The target is an endonuclease from the Terrabacteria group.

Target sequence: MATVYLLHFARPISDAHTTQHYLGSTADLEKRLHQHQTGQSQARLPTVAHDLGIEMILARTWRGGHDLERRLKNRHEGKRLCPICNPRALARAGAQEK

Starting nanobody, numbered sequentially along the chain: QVQLVESGGGSVQAGGSLRLSCAASGNTDSILGMGWFRQAPGKEREGVAALVTVSGFTYYADSVKGRFTVSLDNAKNTVYLQMNSLKPEDTALYYCAAALVIWLSSWYRSRYWDYWGQGTQVTVSA

In silico complex, binder last:
């Protein structure tokens, strides 16, 4: 089952760049979260966050694959999707997928 | 609002087993994490085990790995803690907890969990 997920970084990657989110998709969320947590995911932003000691928060999931991931990336900034940054995010897009 | 109700606590001799249950009700579709914490007299509340509700990925404190198993029955919104090979040091008040988001490296810290049960006592005799 493919899952789209949103990571929220506990602080921005740098002072000059306010990026605090990462959207990804995976067929195996358990394995993928472990890779992010250990800096072994090969994804640039989560790897930088891991290397800098920035804690990562799983903030949201959707049922869907790569096409959904790209659509969400194209239409939204991560902060709009994130229930930490935007408490109304879940009310507009429905509850998180199980 | 999410309500959590624990059950299954009790007294057992060292080496024994217990299974705790925690039924979640209310707005549970927003919950990404469910898990268990415990607090022994004179100690701080500590994370025992947790899982990611959408994937089943689990976390365990080092002191319980290989002995405890956390699991989820999605149909009943119920999380379980199977505790095997119990030791006197496992004696504590056990709390069920739920979280809207999951801190991947700091899952064991109680401050990041949003909803709490009232606790169920587990007592392990030597």
């Amino acid at each position: 089952m493919a899952t789209v997920y949103l990571l929220h970084f506990a602080r921005p990657i740098s002072d000059a760049h306010t990026t605090q989110h990462y959207l990804g998709s995976t067929a195996d969320l358990e394995k993928r979260l472990h890779q992010h947590q250990t800096g072994q995911s090969q994804a640039r932003l989560p790897t930088v966050a891991h290397d800098l000691g920035i804690e990562m928060i799983l903030a949201r999931t959707w049922r869907g694959g790569h096409d959904l991931e790209r659509r969400l990336k194209n239409r939204h900034e991560g902060k709009r999707l994130c229930p930490i940054c935007n408490p109304r995010a879940l009310a507009r897009a429905g509850a998180q997928e199980k | 609002q999410v309500q959590l109700v624990e059950s299954g606590g009790g007294s057992v001799q060292a080496g024994g087993s217990l299974r705790l249950s925690c039924a979640a009700s209310g707005n549970t579709d927003s919950i990404l994490g469910m898990g268990w914490f415990r607090q022994a007299p004179g100690k701080e509340r500590e994370g025992v085990a947790a899982l990611v509700t959408v994937s089943g990925f689990t976390y365990y404190a080092d002191s319980v790995k290989g002995r405890f198993t956390v699991s989820l029955d999605n149909a009943k919104n119920t999380v379980y803690l199977q505790m095997n090979s119990l030791k006197p040091e496992d004696t504590a008040l056990y709390y069920c907890a739920a979280a809207l988001v999951i801190w991947l490296s700091s899952w064991y810290r109680s401050r990041y969990w949003d909803y709490w049960g009232q606790g169920t006592q587990v007592t392990v005799s030597a």

All structures and binding outcomes here are computed, and none has been measured.

## Variant 1: Leu32Met

The predicted outcome of Leu32Met is a large loss of binding. In CDR1, Leu32 rests against target Leu58, Ala59 and Gln96, whereas the variant has no reliable binding pose. Flexible methionine may fit this patch less well than branched leucine.

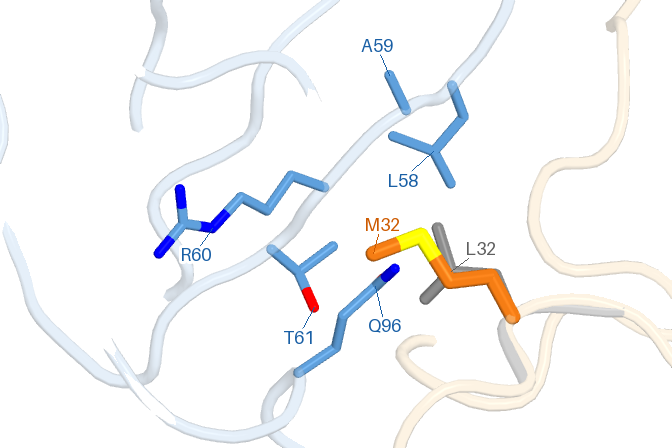
Leu32Met on the starting pose, with the old side chain gray, the new one orange, and target residues including Leu58, Ala59 and Gln96 blue. Each close-up shows one of several predicted models, with close polar atoms joined by dashes; the discussion ignores those that don't recur across predictions.

## Variant 2: Gly56His/Tyr59His

With Gly56His/Tyr59His, predicted binding drops sharply. In CDR2, Gly56 has no steady target contact and Tyr59 only grazes target Gln37. These sparse contacts do not explain why the variant cannot be placed confidently.

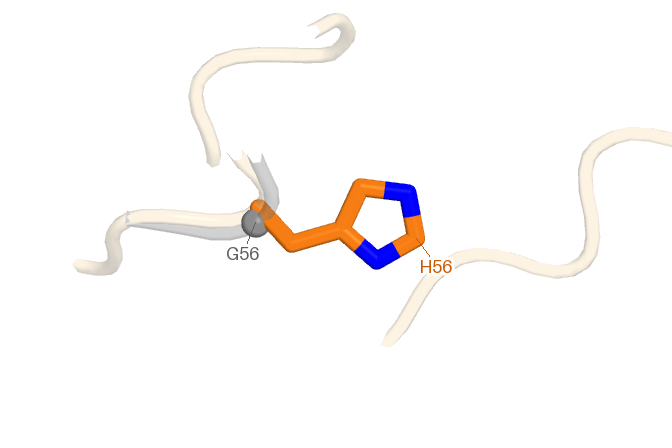
Gly56His on the starting pose, with no target residue close enough to draw.

## Variant 3: Trp103Arg/Leu104Val

If you make Trp103Arg/Leu104Val, modelled binding falls steeply. In CDR3, Trp103 lies against target Ala10, Glu55 and Ile57. Binder Leu104 meets target Leu33 and Met56, and its backbone hydrogen-bonds to Gln37 and Met56. No convincing pose remains, perhaps because both changes remove hydrophobic surface.

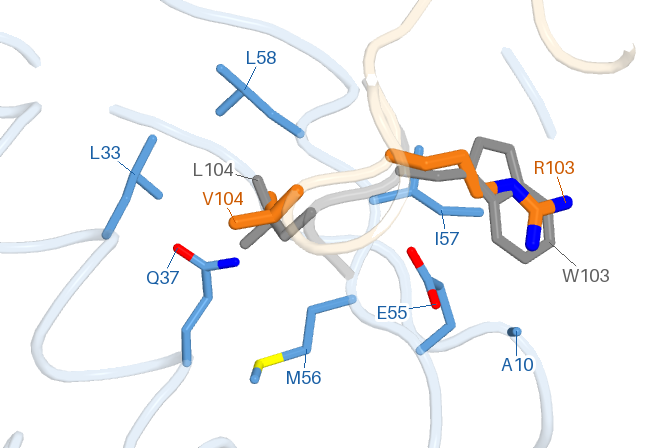
Trp103Arg/Leu104Val beside target Leu33, Glu55, Met56 and Ile57.

## Variant 4: Leu32Tyr/Ser106Tyr

The computed outcome of Leu32Tyr/Ser106Tyr is a large loss. Bulky rings replace the leucine against target Leu58 and the serine that hydrogen-bonds to target Glu55. Crowding at either site could account for the variant's uncertain placement.

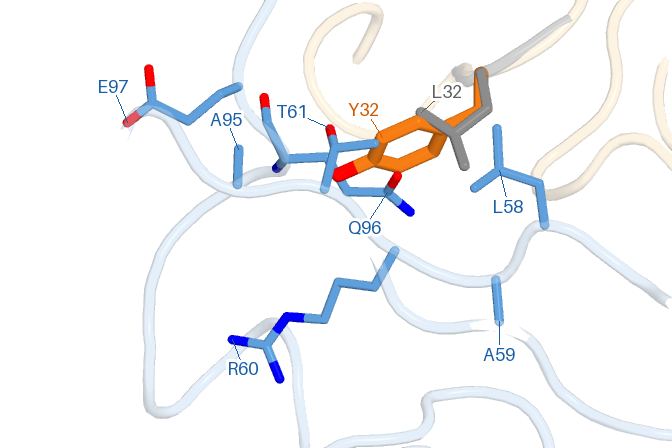
Leu32Tyr on the starting pose, near target Leu58, Ala59 and Gln96.

## Variant 5: Val54Lys

With Val54Lys, predicted binding goes up. Val54 in CDR2 sits against target Thr61, Glu97 and Lys98, while lysine only brushes Thr61, so the contacts do not explain the gain. This variant becomes the current lead.

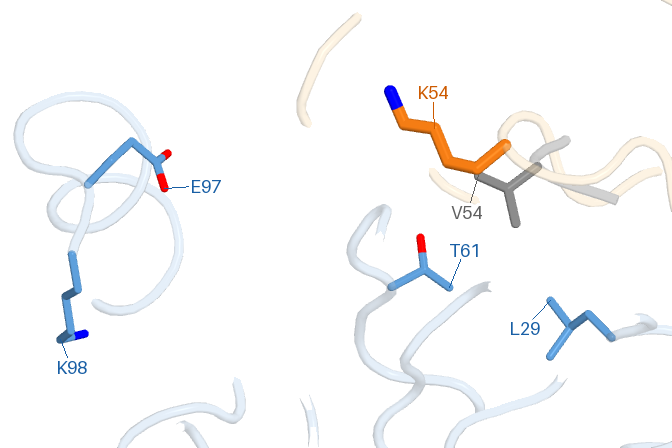
Val54Lys beside target Leu29, Thr61, Glu97 and Lys98.

## Variant 6: Ser55Thr/Trp103Met

If you make Ser55Thr/Trp103Met in the current lead, predicted binding drops a long way. Thr55 meets target Leu29 more fully than serine does, and the backbones of binder Leu104 and Ser105 gain hydrogen bonds to target Glu55. Met103 keeps target Glu55 and Ile57 but loses Ala10. The missing aromatic ring may matter, though neither change is tested alone.

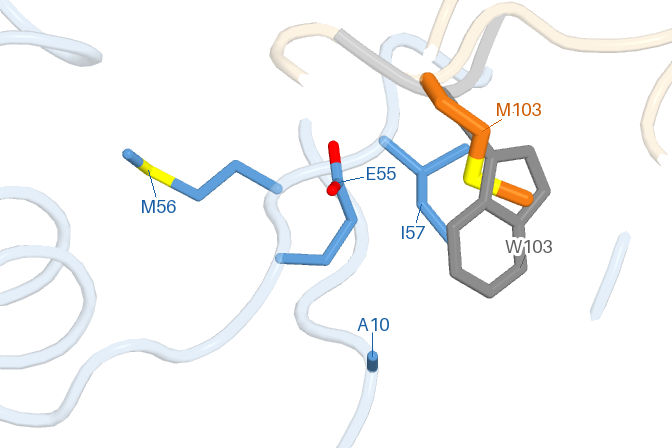
Trp103Met beside target Ala10, Glu55 and Ile57.

## Variant 7: Phe57Tyr/Leu104Trp

The modelled outcome of Phe57Tyr/Leu104Trp is much weaker binding. Binder Phe57 contacts target Glu30 and Leu33, and binder Leu104 nestles among target Leu33, Gln37, Met56 and Leu58. The variant lacks a dependable pose, possibly because tryptophan is too large for that space.

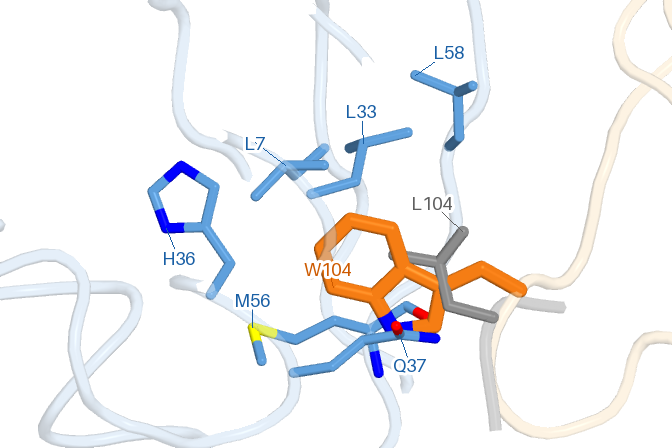
Leu104Trp among target Leu33, Gln37, Met56 and Leu58.

## Variant 8: Leu100Ala/Ser106Arg

With Leu100Ala/Ser106Arg, computed binding goes down. Binder position 100 only skims target Ala59 with either side chain. Arg106 leans on target Glu55 without serine's hydrogen bond, suggesting that an opposite charge may not replace a well-placed hydroxyl.

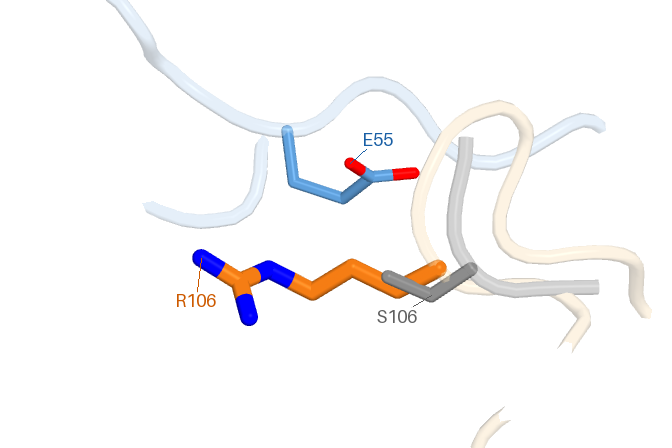
Ser106Arg beside target Glu55.

## Variant 9: Leu32Met/Tyr59Arg

If you make Leu32Met/Tyr59Arg, binding is predicted to fall sharply. In the current lead, Leu32 rests on target Leu58 and Tyr59 lightly touches target Gln37. The variant has no trustworthy pose, echoing Leu32Met alone.

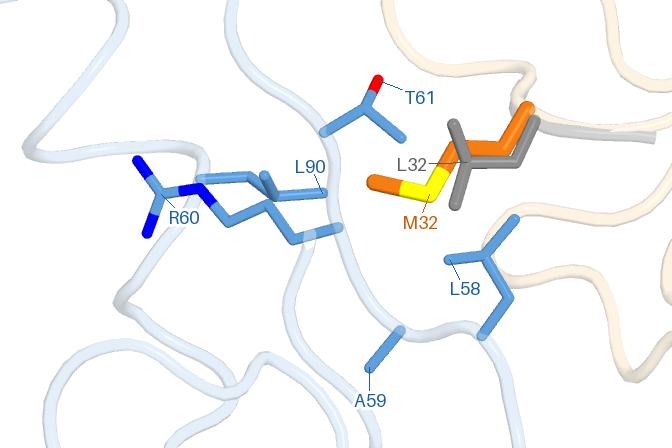
Leu32Met on the current lead's pose, near target Leu58, Ala59 and Arg60.

## Variant 10: Val101Phe/Leu104Trp

The predicted outcome of Val101Phe/Leu104Trp is a large loss. Binder Val101 fits against a hydrophobic patch of target Ile57, Ala59 and Ile84, and binder Leu104 is already closely surrounded. Large rings may overfill either site, which would explain the lack of a clear pose.

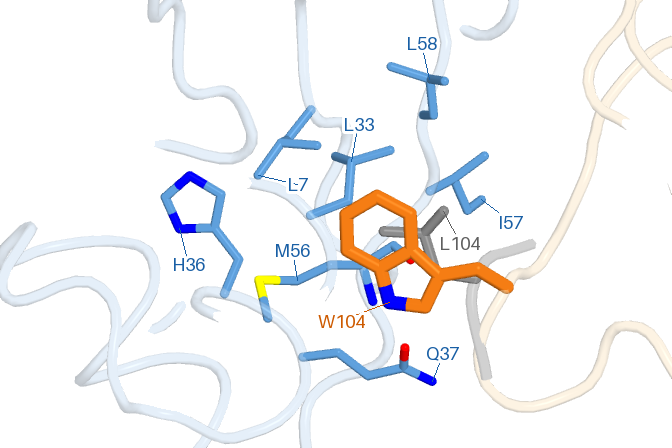
Leu104Trp among target Leu7, Leu33, Gln37 and Met56.

## Variant 11: Ser55Ala

With Ser55Ala, modelled binding falls steeply. Binder Ser55 only grazes target Leu29, yet removing its hydroxyl leaves the nanobody's placement uncertain. So light a contact does not account for the loss.

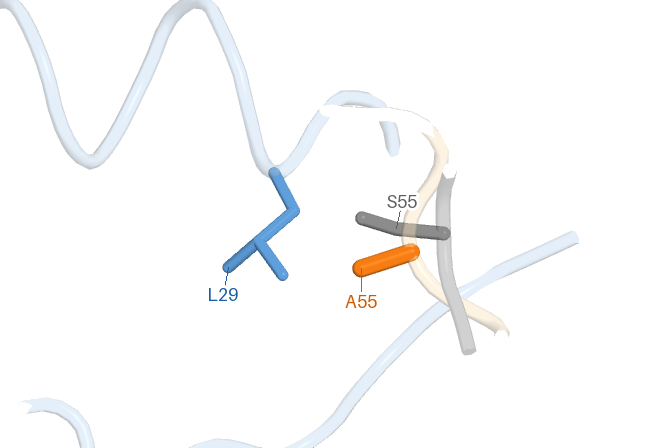
Ser55Ala on the current lead's pose, near target Leu29.

## Variant 12: Trp103Phe/Leu104Ala

If you make Trp103Phe/Leu104Ala, expected binding is far weaker. Both CDR3 side chains shrink, and no reliable pose emerges. Phenylalanine retains a ring to offer target Ile57, but alanine probably cannot fill leucine's place between target Leu33 and Met56.

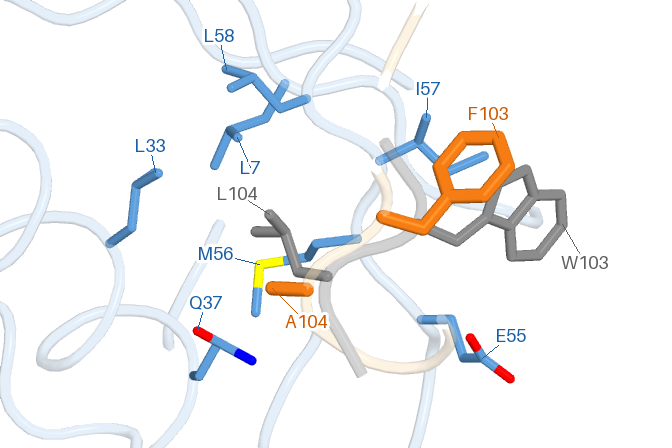
Trp103Phe/Leu104Ala on the current lead's pose, near target Leu33, Met56 and Ile57.

## Variant 13: Tyr59Arg

The computed outcome of Tyr59Arg alone is a large loss. This change is enough to leave the current lead without a convincing pose, although tyrosine's faint contact with target Gln37 does not show why.

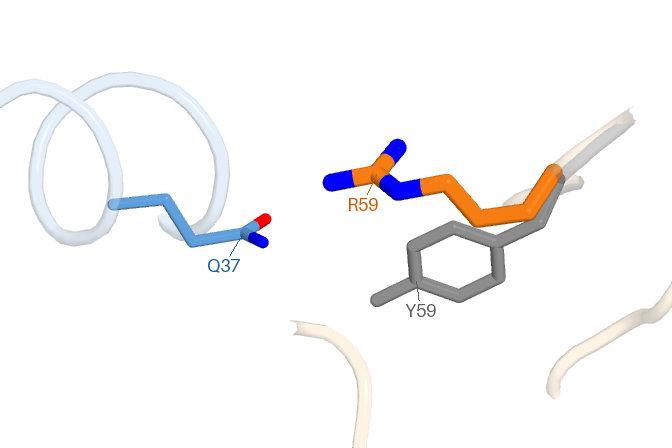
Tyr59Arg on the current lead's pose, near target Gln37.

## Variant 14: Ile102Phe/Trp103Tyr

With Ile102Phe/Trp103Tyr, predicted binding goes up. Phe102 preserves the backbone hydrogen bond with target Leu58, and Tyr103 stays on target Glu55 and Ile57 while releasing Ala10.

CDR2 contacts shift too: Ser55 gains target Glu30, Tyr59 hydrogen-bonds to target Gln37, Phe57 trades target Leu33 for His34, and Val52 leaves target Leu58. The gain may come from better seating against the target helix. Both changes join Lys54 in the current lead.

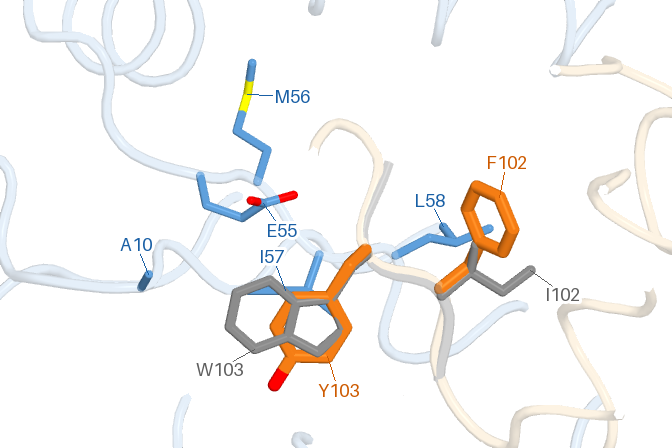
Ile102Phe/Trp103Tyr beside target Glu55, Ile57 and Leu58.

## Variant 15: Leu104Ile

If you make Leu104Ile, modelled binding drops sharply. Isoleucine touches target Gln37 and Met56 and keeps the backbone hydrogen bonds to Glu55 and Met56. However, target Gln37 loses its hydrogen bonds to both this backbone and binder Tyr59. Branching closer to the backbone may disturb their geometry.

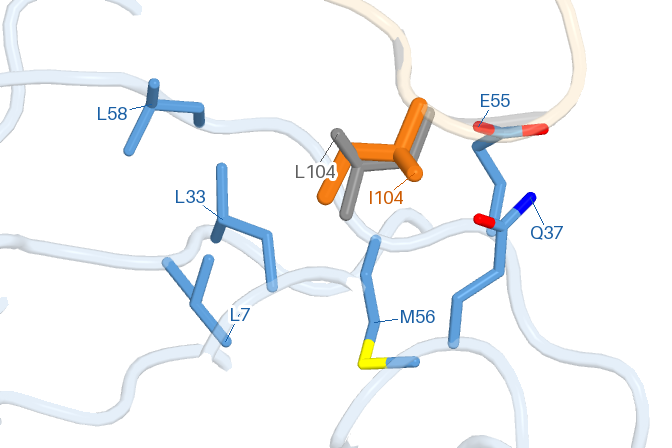
Leu104Ile among target Gln37, Glu55 and Met56.

## Variant 16: Gly56Asp/Phe57Val

The predicted outcome of Gly56Asp/Phe57Val is about the same binding. Asp56, like glycine, only brushes target Glu30, while Val57 meets target Leu29, Glu30 and Leu33 instead of Glu30 and His34. Binder Val52 regains target Leu58, but binder Ser55 loses target Leu29 and Glu30. These shifts may cancel, and the current lead stands.

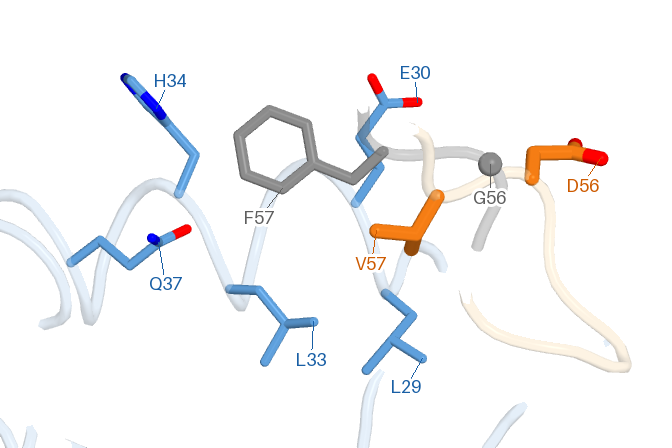
Gly56Asp/Phe57Val beside target Leu29, Glu30, Leu33 and His34.

## Variant 17: Tyr59Arg/Val101Gln

With Tyr59Arg/Val101Gln, computed binding roughly stays put. Arg59 keeps the hydrogen bond to target Gln37, and Gln101 covers target Ile57, Ala59 and Ile84 as valine does. Binder Val52 and Phe57 regain target Leu58 and Leu33, respectively. The contrast with variant 13 suggests that the effect of Arg59 depends on the surrounding sequence. Neither change is kept.

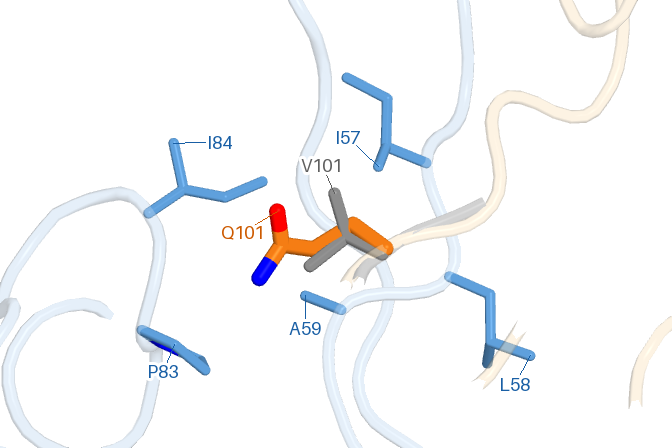
Val101Gln beside target Ile57, Ala59 and Ile84.

## Variant 18: Lys54Val/Phe57Arg

If you make Lys54Val/Phe57Arg, predicted binding goes up. The restored Val54 contacts target Leu29 as well as Thr61. Arg57 keeps target Glu30 and His34, adds Leu33, and hydrogen-bonds to His34 and Gln37. Its long stem and polar tip plausibly suit this partly hydrophobic, partly polar helix face, though neither change can take sole credit. Both are kept.

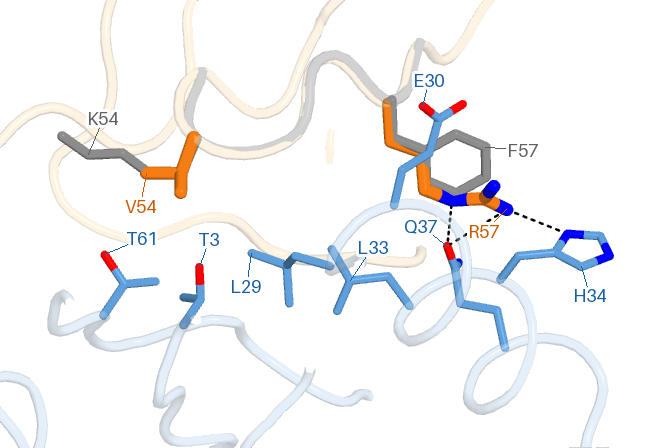
Lys54Val/Phe57Arg beside target Leu29, Glu30, Leu33, His34, Gln37 and Thr61.

## The resulting design

Variant 18 is the best overall, with a confidently modelled interface and far better predicted binding than the start. With position 54 back at valine, its net changes are Phe57Arg/Ile102Phe/Trp103Tyr.

Final sequence: QVQLVESGGGSVQAGGSLRLSCAASGNTDSILGMGWFRQAPGKEREGVAALVTVSGRTYYADSVKGRFTVSLDNAKNTVYLQMNSLKPEDTALYYCAAALVFYLSSWYRSRYWDYWGQGTQVTVSA

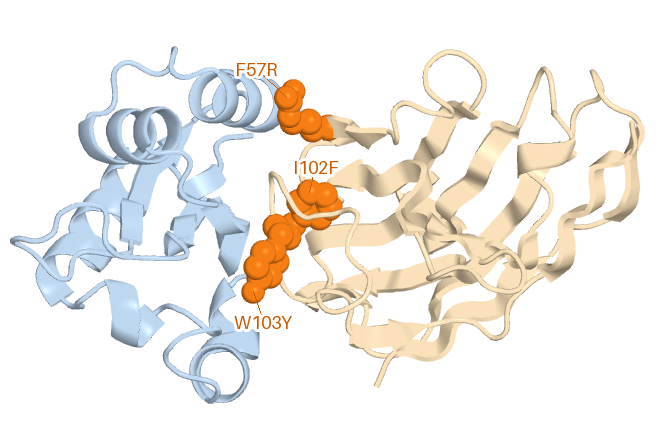
The final complex, with the target pale blue, the binder pale orange, and side chains that differ from the start as orange spheres.

## What this target wants

The predictions favor a CDR3 that runs along target residues 55 to 59, with the backbones of binder Phe102 and Leu104 hydrogen-bonded to target Leu58 and Met56. The preferred binder side chains are valine at 101 (glutamine is tolerated in one pairing), aromatic rings at 102 and 103, leucine at 104, and a small serine at 106 bonding to target Glu55. In CDR1, leucine is favored at 32, against target Leu58.

Facing the target helix, the predictions favor binder Ser55, Arg57 together with Val54, and a hydrogen-bonding side chain such as tyrosine at 59 to reach target Gln37.

They disfavor replacing binder Leu104, since every variant that does so fares far worse. Leu32Met and Ser55Ala are also best avoided, as, less certainly, are bulky residues at binder positions 101 and 106.